Mutating an antibody Fv against a DUF5053 domain-containing protein

The target is a DUF5053 domain-containing protein from Bacteroidaceae (residues unprefixed): MKLEVKELIDLYVANIPNTKTEEGRKESDRLLAEAMALTITPEEKKEAGAYMREAMRNRNKKRTDVDTRTMLDEIKSAVSMAYIAENYFGKGRAWMNQRINNTVVNGKPTAFTNEELKILADSLGDIGNRLIALSRSIHRSL

Starting Fv (heavy chain H:, light chain L:, each numbered sequentially): VH: QVQLVQSGAEVKKPGASVKVSCKASGYSFTGFYIVWVRQAPGQGLEWMGDLDLFFGSSFYSENFKGRVTMTRDTSTSTVYMELSSLRSEDTAVYYCARQDFGPESRLHWGQGTLVTVSS VL: DIQMTQSPSSLSASVGDRVTITCQASQDDSDGFSWYQQKPGKAPKLLIYYLDNLADGVPSRFSGSGSGQDYTLTISSLQPEDFATYYCLQSYSTGITFGQGTKLEIK

A model of the two together, with the target as the first chain:
Amino acid sequence: MKLEVKELIDLYVANIPNTKTEEGRKESDRLLAEAMALTITPEEKKEAGAYMREAMRNRNKKRTDVDTRTMLDEIKSAVSMAYIAENYFGKGRAWMNQRINNTVVNGKPTAFTNEELKILADSLGDIGNRLIALSRSIHRSL
Amino acid sequence: QVQLVQSGAEVKKPGASVKVSCKASGYSFTGFYIVWVRQAPGQGLEWMGDLDLFFGSSFYSENFKGRVTMTRDTSTSTVYMELSSLRSEDTAVYYCARQDFGPESRLHWGQGTLVTVSS
Amino acid sequence: DIQMTQSPSSLSASVGDRVTITCQASQDDSDGFSWYQQKPGKAPKLLIYYLDNLADGVPSRFSGSGSGQDYTLTISSLQPEDFATYYCLQSYSTGITFGQGTKLEIK
Repeated sequence: MKLEVKELIDLYVANIPNTKTEEGRKESDRLLAEAMALTITPEEKKEAGAYMREAMRNRNKKRTDVDTRTMLDEIKSAVSMAYIAENYFGKGRAWMNQRINNTVVNGKPTAFTNEELKILADSLGDIGNRLIALSRSIHRSL
Repeated sequence: QVQLVQSGAEVKKPGASVKVSCKASGYSFTGFYIVWVRQAPGQGLEWMGDLDLFFGSSFYSENFKGRVTMTRDTSTSTVYMELSSLRSEDTAVYYCARQDFGPESRLHWGQGTLVTVSS
Repeated sequence: DIQMTQSPSSLSASVGDRVTITCQASQDDSDGFSWYQQKPGKAPKLLIYYLDNLADGVPSRFSGSGSGQDYTLTISSLQPEDFATYYCLQSYSTGITFGQGTKLEIK
């Protein structure tokens, strides 16, 4: 399997949450079409298919090994976890707190999945960019 | 919503081949595999293999390797399972199902196709 | 190959009874563990997914539990429509494995 195809599959899987919009669906179609065009031989197709299956299953792997409580502790007084839950996940504050704290629900521990950790990371990056833009705007008003 | 419609019942002689079709409607390329499962009369469910709808690659159960081929025709949204060198033990209902890889890992089943192998 | 050992193979019970069906996996790789109900001449119907979550439209008398390699389906009070064959299913990155089935019959 070519490294380019592996990277395209990773991007395709990472883009699945965005497919609720037409823009997100077009990006998924582009990524898959490009991966398919670079995957020619039967052996390459088998390797790519196996990698895609593994990547799809890995999306739902719960990451109890990642200590999000400690990672977020520094910023939780400055950035609302409820805001992130509502605006980036479409979930409530309780849902977010359960995953941050690994709360046991219905006899099983909660945790962010790999996909949810990516959304969390991207949300913090987006918020950071908006904070920088606001800072620049305020300076210009001075 | 996904719908899978399979081809009709078949009667075959030992040594022949059978090709069962599974036509899909109402789905996209994302997150899907077509799984084939069979059930002999009075017996349990047996996984035969699957076909990915991304690259067209397949994985076969060791019990069927060498006798089973799974293919697709994307222009008609149809998947095929062909089983060769039929024996009386291959008499079964053959199901196709779509496998979702969402949180539920759910199968969405076709109606089944009876294949009878007799002299 | 990964094996699923389901027990009992058959069970006779009366309406109103509590029944328990068990499934033991040969490996602890149970992402996508589920229970299916099958009536004669019909495709299997999903009951329980991800160990203990009820599928849409499934009555609350059905429940699932499990840990490690041992999984359980419980029906708290049997109804006439519950007489069927029950299968456990485990999904992996390289395939699917079914239990042998448990036929639940009217006593």

All structures and outcomes described here are predicted by a model, and none comes from an experiment.

1. Q: What does L:S30->D do in CDR-L1? A: It is predicted to boost binding and becomes the baseline. The serine has no consistent partner, whereas the aspartate lies against K108 and forms a salt bridge with it. L:D52 and L:S65 also gain contact with N106. The added negative charge plausibly helps seat the light chain against this target loop.

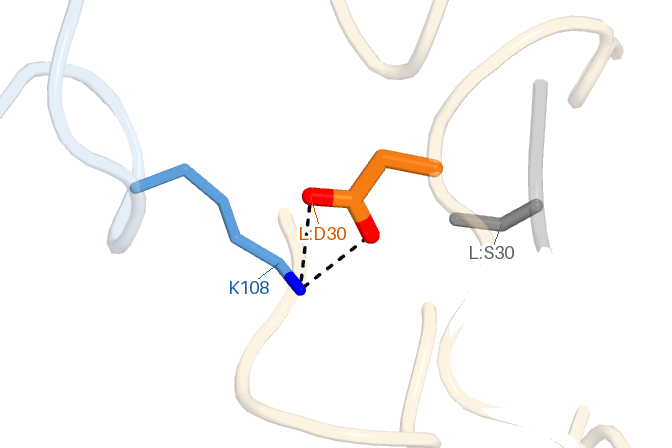
L:S30->D beside K108, with the old binder overlaid on the new pose, the old side chain gray, the new one orange and target residues blue. In every panel, a dashed line is a polar contact in that particular model; the discussion ignores those that don't recur across predictions.

2. Q: How does H:Y33->H/H:F54->N fare? A: It underperforms greatly in silico and is dropped. In CDR-H2, H:F54 rests against Y12, L32, M52 and M56, while the small, polar asparagine keeps only L32. In CDR-H1, histidine still engages R53 but lacks the tyrosine's hydrogen bonds to the G49 and R53 backbone. Light-chain contacts with N106 also disappear. Uncovering the hydrophobic patch is a likely cost, though neither mutation is tested alone.

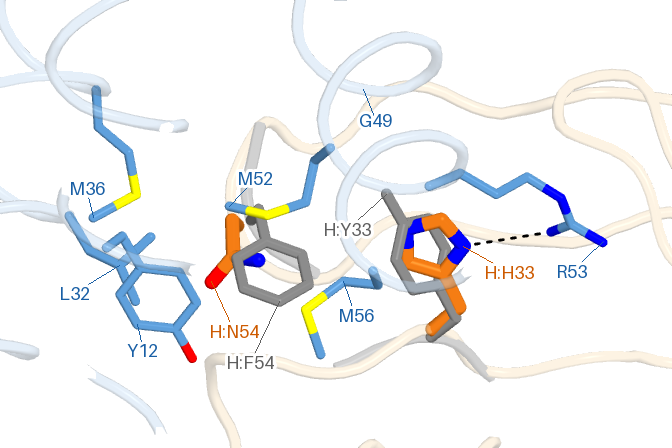
H:Y33->H/H:F54->N with Y12, L32, G49, M52, R53 and M56.

3. Q: What follows from H:F55->R/L:Y92->D? A: The pair is computed to be strongly unfavorable, so the baseline stands. H:F55 in CDR-H2 nestles among I9, A35, M36, T39, K45, A48, G49 and M52, while L:Y92 in CDR-L3 only grazes R53 and R57. The mutant cannot be placed reliably on the target, so its contacts are unknown. Forcing a charge into a largely nonpolar pocket is the likelier cause, but the aspartate may contribute.

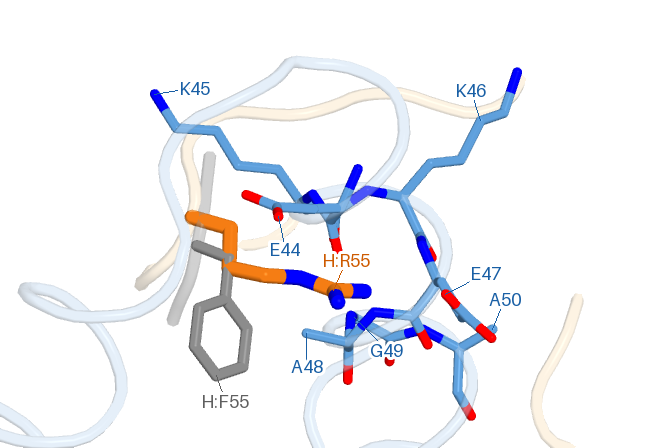
H:F55->R overlaid on the earlier design's pose, with target residues E44 through A50.

4. Q: What is the effect of H:S57->R in CDR-H2? A: It is predicted to diminish binding sharply and is not kept. The serine sits at the edge of contact with K45, K46 and G49, and with arginine no dependable binding arrangement emerges. A long, positive side chain beside these lysines probably brings repulsion, crowding or both.

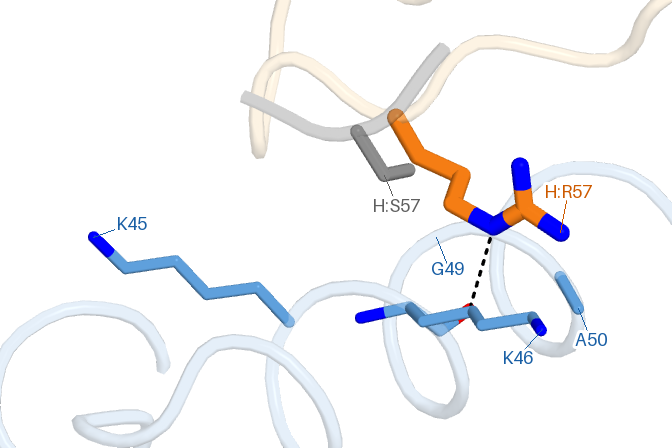
H:S57->R with K45, K46, G49 and A50.

5. Q: How does H:P103->Y in CDR-H3 compare with the baseline? A: It is computed to be about neutral, and proline stays. Proline only brushes N60, whereas tyrosine leans on R57. Elsewhere H:F101 reaches I16 and L:Q27 bonds to R57, but the hydrogen bonds from H:Y33 to R53 and from L:S91 to R57 are lost. The gains and losses appear to cancel.

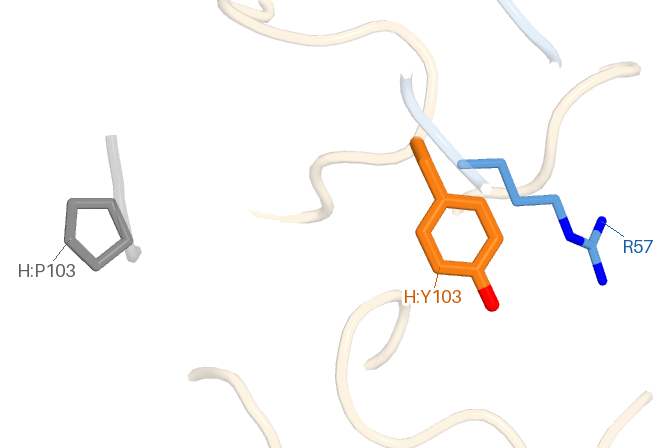
H:P103->Y beside R57, with the old binder overlaid on the new pose.

6. Q: What happens with H:S57->N/L:I96->W? A: This mutant outperforms the baseline in silico, and both mutations are carried forward. Asparagine turns the serine's marginal contact into a hydrogen bond with the K45 backbone. In CDR-L3, isoleucine skims R53, and tryptophan finds no lasting partner. H:F101 also gains contact with I16. A compact, neutral amide seems well suited to this lysine-bearing stretch of helix, although an indirect contribution from the tryptophan cannot be excluded.

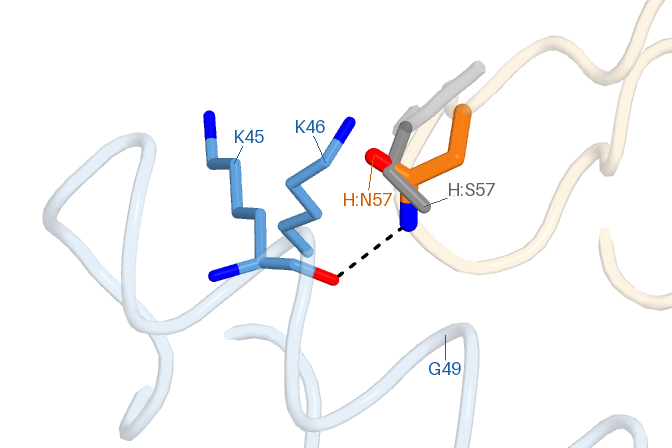
H:S57->N with K45, K46 and G49.

7. Q: What does L:D31->S/L:Y92->W do? A: Predicted binding is essentially unchanged, and neither mutation is kept. L:D31 in CDR-L1 gives up its salt bridge with K61, and the serine settles against N60 instead. Tryptophan at L:92 is as peripheral to R57 as tyrosine. Either the salt bridge is worth little or the other changes make up for it.

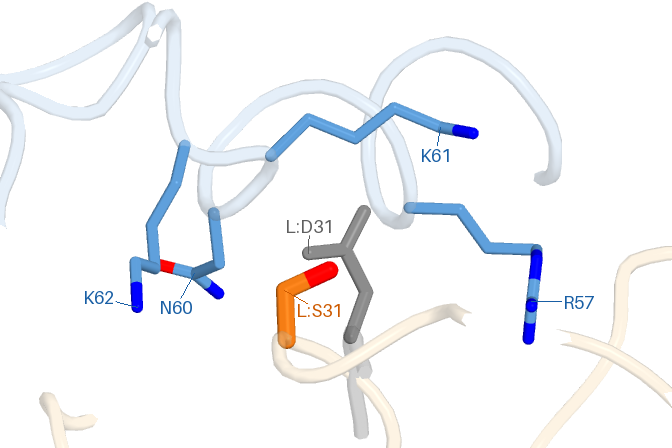
L:D31->S with R57, N60, K61 and K62.

8. Q: How does the design respond to H:F55->Y/H:N57->Y? A: It underperforms by a wide margin in silico, leaving the baseline in place. Tyrosine at H:55 retains M36, T39, A48 and G49 but loses I9, K45 and M52. Tyrosine at H:57 trades the K45 backbone hydrogen bond for contact with K46, and H:F54 slips off M56. The pocket may tolerate a hydroxyl poorly, or the neighboring ring may be too bulky; this mutant cannot separate the two.

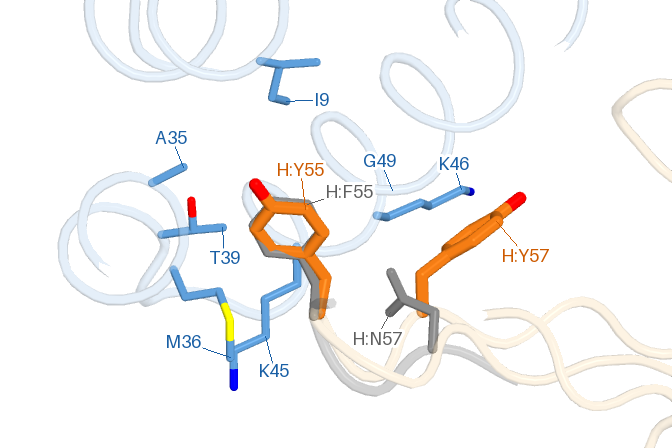
H:F55->Y/H:N57->Y with I9, M36, T39, K45, K46 and G49.

9. Q: What is the result of H:D50->T/L:D30->Y? A: The mutant is roughly level with the baseline in silico and is not adopted. In CDR-H2, H:D50 loses its salt bridge with R53, and threonine makes no stable contact. L:D30 loses its bridge with K108, and tyrosine merely grazes R57. The contacts do not explain why this costs so little, though salt bridges often yield little net energy because their charges must shed water to pair.

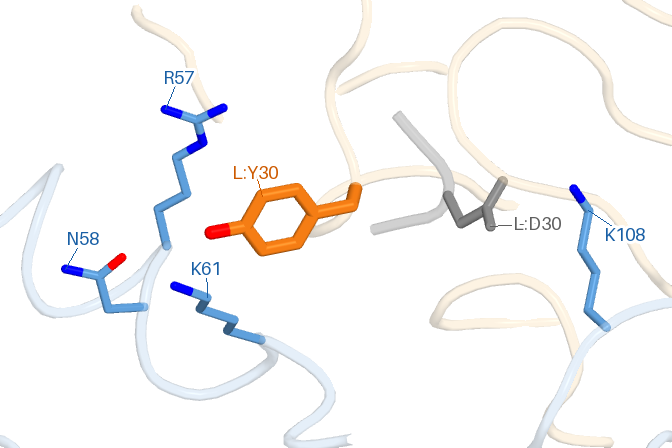
L:D30->Y with R57, N58, K61 and K108.

10. Q: What does H:T30->Y/H:G31->F do in CDR-H1? A: It is predicted to diminish binding and is set aside. The threonine lightly touches L32 and M36, and the glycine Y12 and L32. The new phenylalanine rests on L32, but the tyrosine finds no steady partner. Meanwhile H:F54 loses Y12 and M56, and H:F55 loses M52. The added bulk seems to disturb the packing of CDR-H2 while offering little in return.

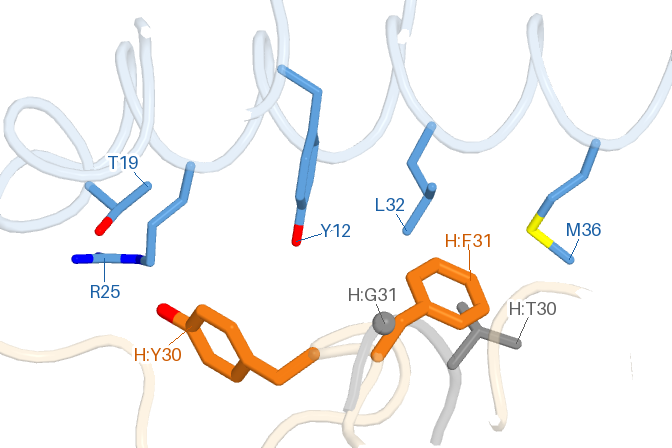
H:T30->Y/H:G31->F with Y12, T19, R25, L32 and M36.

11. Q: How does H:N57->R/H:F59->A fare in CDR-H2? A: It is computed to be highly unfavorable, and the baseline is retained. Arginine lies against G49, gives up the hydrogen bond to the K45 backbone and brings its positive charge close to R53. Position H:59 has only faint contact with R53 before and after. Since arginine at H:57 also does badly alone in mutant 4, it is the stronger suspect.

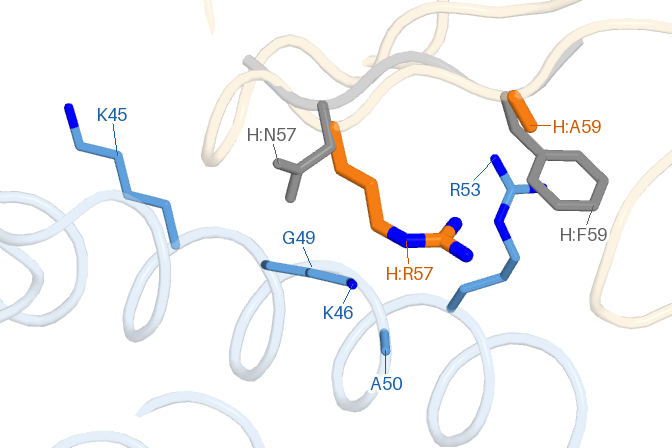
H:N57->R/H:F59->A with K45, K46, G49, A50 and R53.

12. Q: What comes of H:Y33->F? A: It makes little difference in silico, so tyrosine remains. Either ring lies against R53, and elsewhere H:F101 loses contact with I16. The hydroxyl makes no hydrogen bond to the target in this baseline, which may be why it is dispensable.

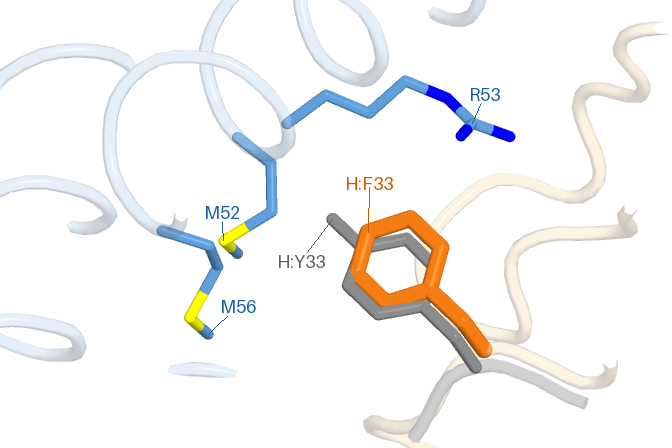
H:Y33->F with M52, R53 and M56.

13. Q: What is the effect of H:F101->L/L:D31->G? A: The pair is computed to be favorable and forms the new baseline. In CDR-H3, phenylalanine contacts I16 and M56 and bonds through its backbone to R59, whereas leucine rests on Y12. Glycine gives up the K61 salt bridge and only skims R57 and N60. The binder shifts, so that H:P103 and H:S105 hydrogen-bond to R59 and L:D30 meets K61, while H:Y33 leaves R53 and H:F54 leaves Y12 and M56. The smaller residues may permit a better overall fit, but neither can be credited alone.

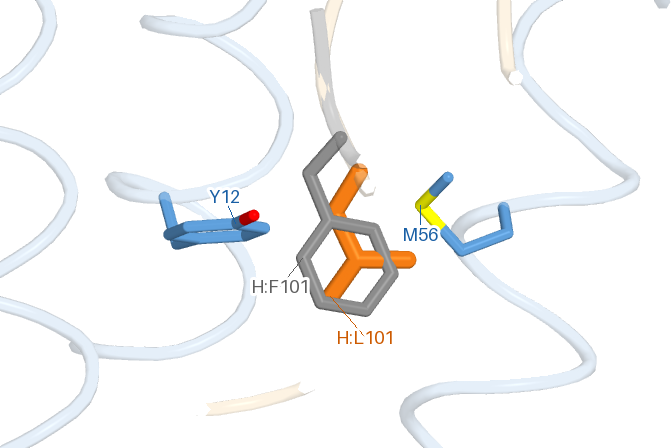
H:F101->L with Y12 and M56, the old binder overlaid on the new pose.

14. Q: How does H:F54->V compare with the baseline? A: It underperforms in silico, and phenylalanine stays. Valine touches the same L32, M36 and M52, but farther away H:P103 and L:Y50 lose contacts with R59, and L:D52 loses its hydrogen bond to W95. Hydrophobic character alone seems insufficient here. The larger ring may fill the patch more fully and hold the other loops in position.

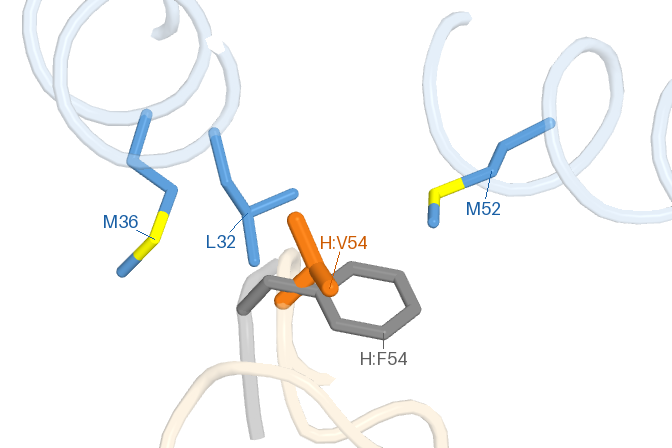
H:F54->V with L32, M36 and M52.

15. Q: What happens with H:L101->H/L:S91->N? A: Together they are predicted to boost binding, and both join the baseline. Histidine keeps the leucine's contact with Y12, adds a hydrogen bond to it and reaches M56. In CDR-L3, where serine has no regular partner, asparagine lies against R57 and makes a backbone hydrogen bond with it. The L:D30 backbone also bonds to N60. A small polar ring plausibly suits the mixed surface around Y12, though either mutation could supply the gain.

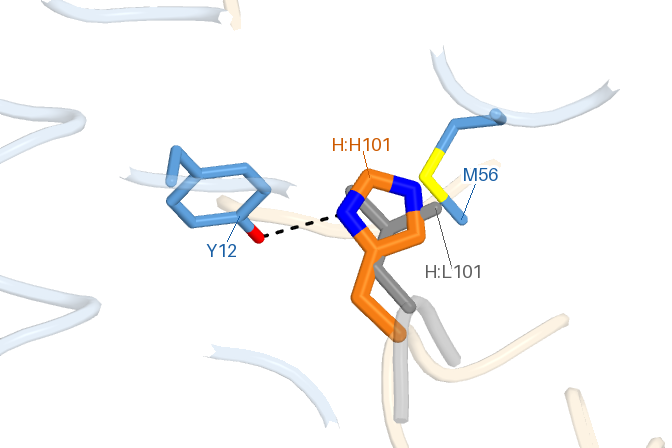
H:L101->H with Y12 and M56.

16. Q: What does H:F59->H do? A: It is computed to be unfavorable and is not kept. Both rings sit against R53, and H:Y33 regains contact there. However, L:D30 loses its hydrogen bond to the K62 backbone and L:N91 its packing against R57, even as L:D52 escapes the like charge of E116. The local contacts give no clear reason, although phenylalanine may offer the arginine a better cation–π partner.

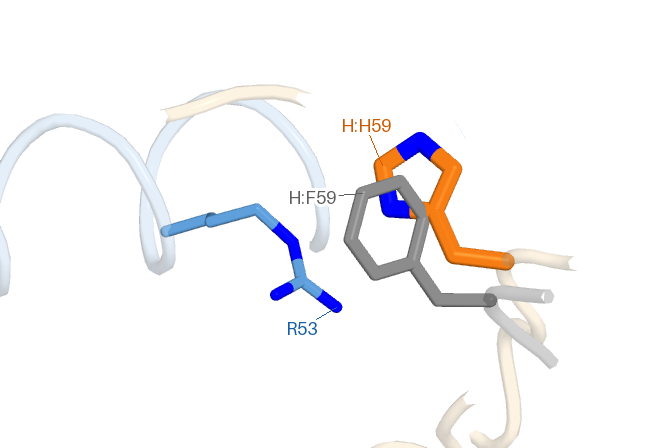
H:F59->H beside R53.

The best design overall is mutant 15, which carries H:S57->N/H:F101->H/L:S30->D/L:D31->G/L:S91->N/L:I96->W. It far outperforms the starting Fv in silico, and its interface is predicted with confidence.

Final sequence: VH: QVQLVQSGAEVKKPGASVKVSCKASGYSFTGFYIVWVRQAPGQGLEWMGDLDLFFGNSFYSENFKGRVTMTRDTSTSTVYMELSSLRSEDTAVYYCARQDHGPESRLHWGQGTLVTVSS VL: DIQMTQSPSSLSASVGDRVTITCQASQDDDGGFSWYQQKPGKAPKLLIYYLDNLADGVPSRFSGSGSGQDYTLTISSLQPEDFATYYCLQNYSTGWTFGQGTKLEIK

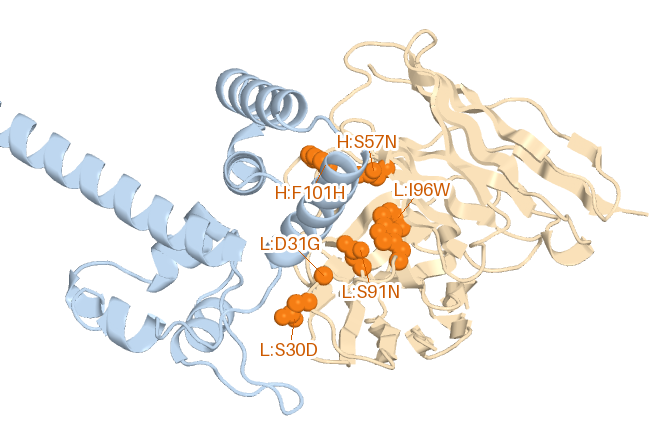
The whole final complex, with the target pale blue, the binder pale orange and side chains that differ from the start as orange spheres.

The predictions favor a hydrophobic anchor in CDR-H2, with phenylalanine at H:55 in the pocket formed by I9, M36, T39, K45, A48 and G49, and another at H:54 over L32, M36 and M52. Nearby, they favor a compact, neutral hydrogen-bonding residue at H:57 for the K45 backbone and phenylalanine at H:59 against R53. In CDR-H3, the preferred design has histidine at H:101 to meet Y12 and M56, while H:S105 and the H:P103 backbone hold R59. Glycine at L:31 and asparagine at L:91, beside R57, belong to this arrangement, although they and the histidine are tested only in pairs.

The target's basic surface is matched by acidic residues: L:D28 with K108, L:D29 with R57, L:D52 with K91 and R99, and H:D50 with R53. Aspartate is also favored over serine at L:30, where it ends up along N60 to K62. Individual salt bridges can be expendable, however, and the aromatic swaps H:Y33->F and H:P103->Y bring no predicted gain.

The predictions argue against arginine at H:57, smaller side chains at H:54 and histidine at H:59. On the evidence of paired mutations, they also discourage a charge or hydroxyl at H:55 and bulky rings at H:30, H:31 or H:57.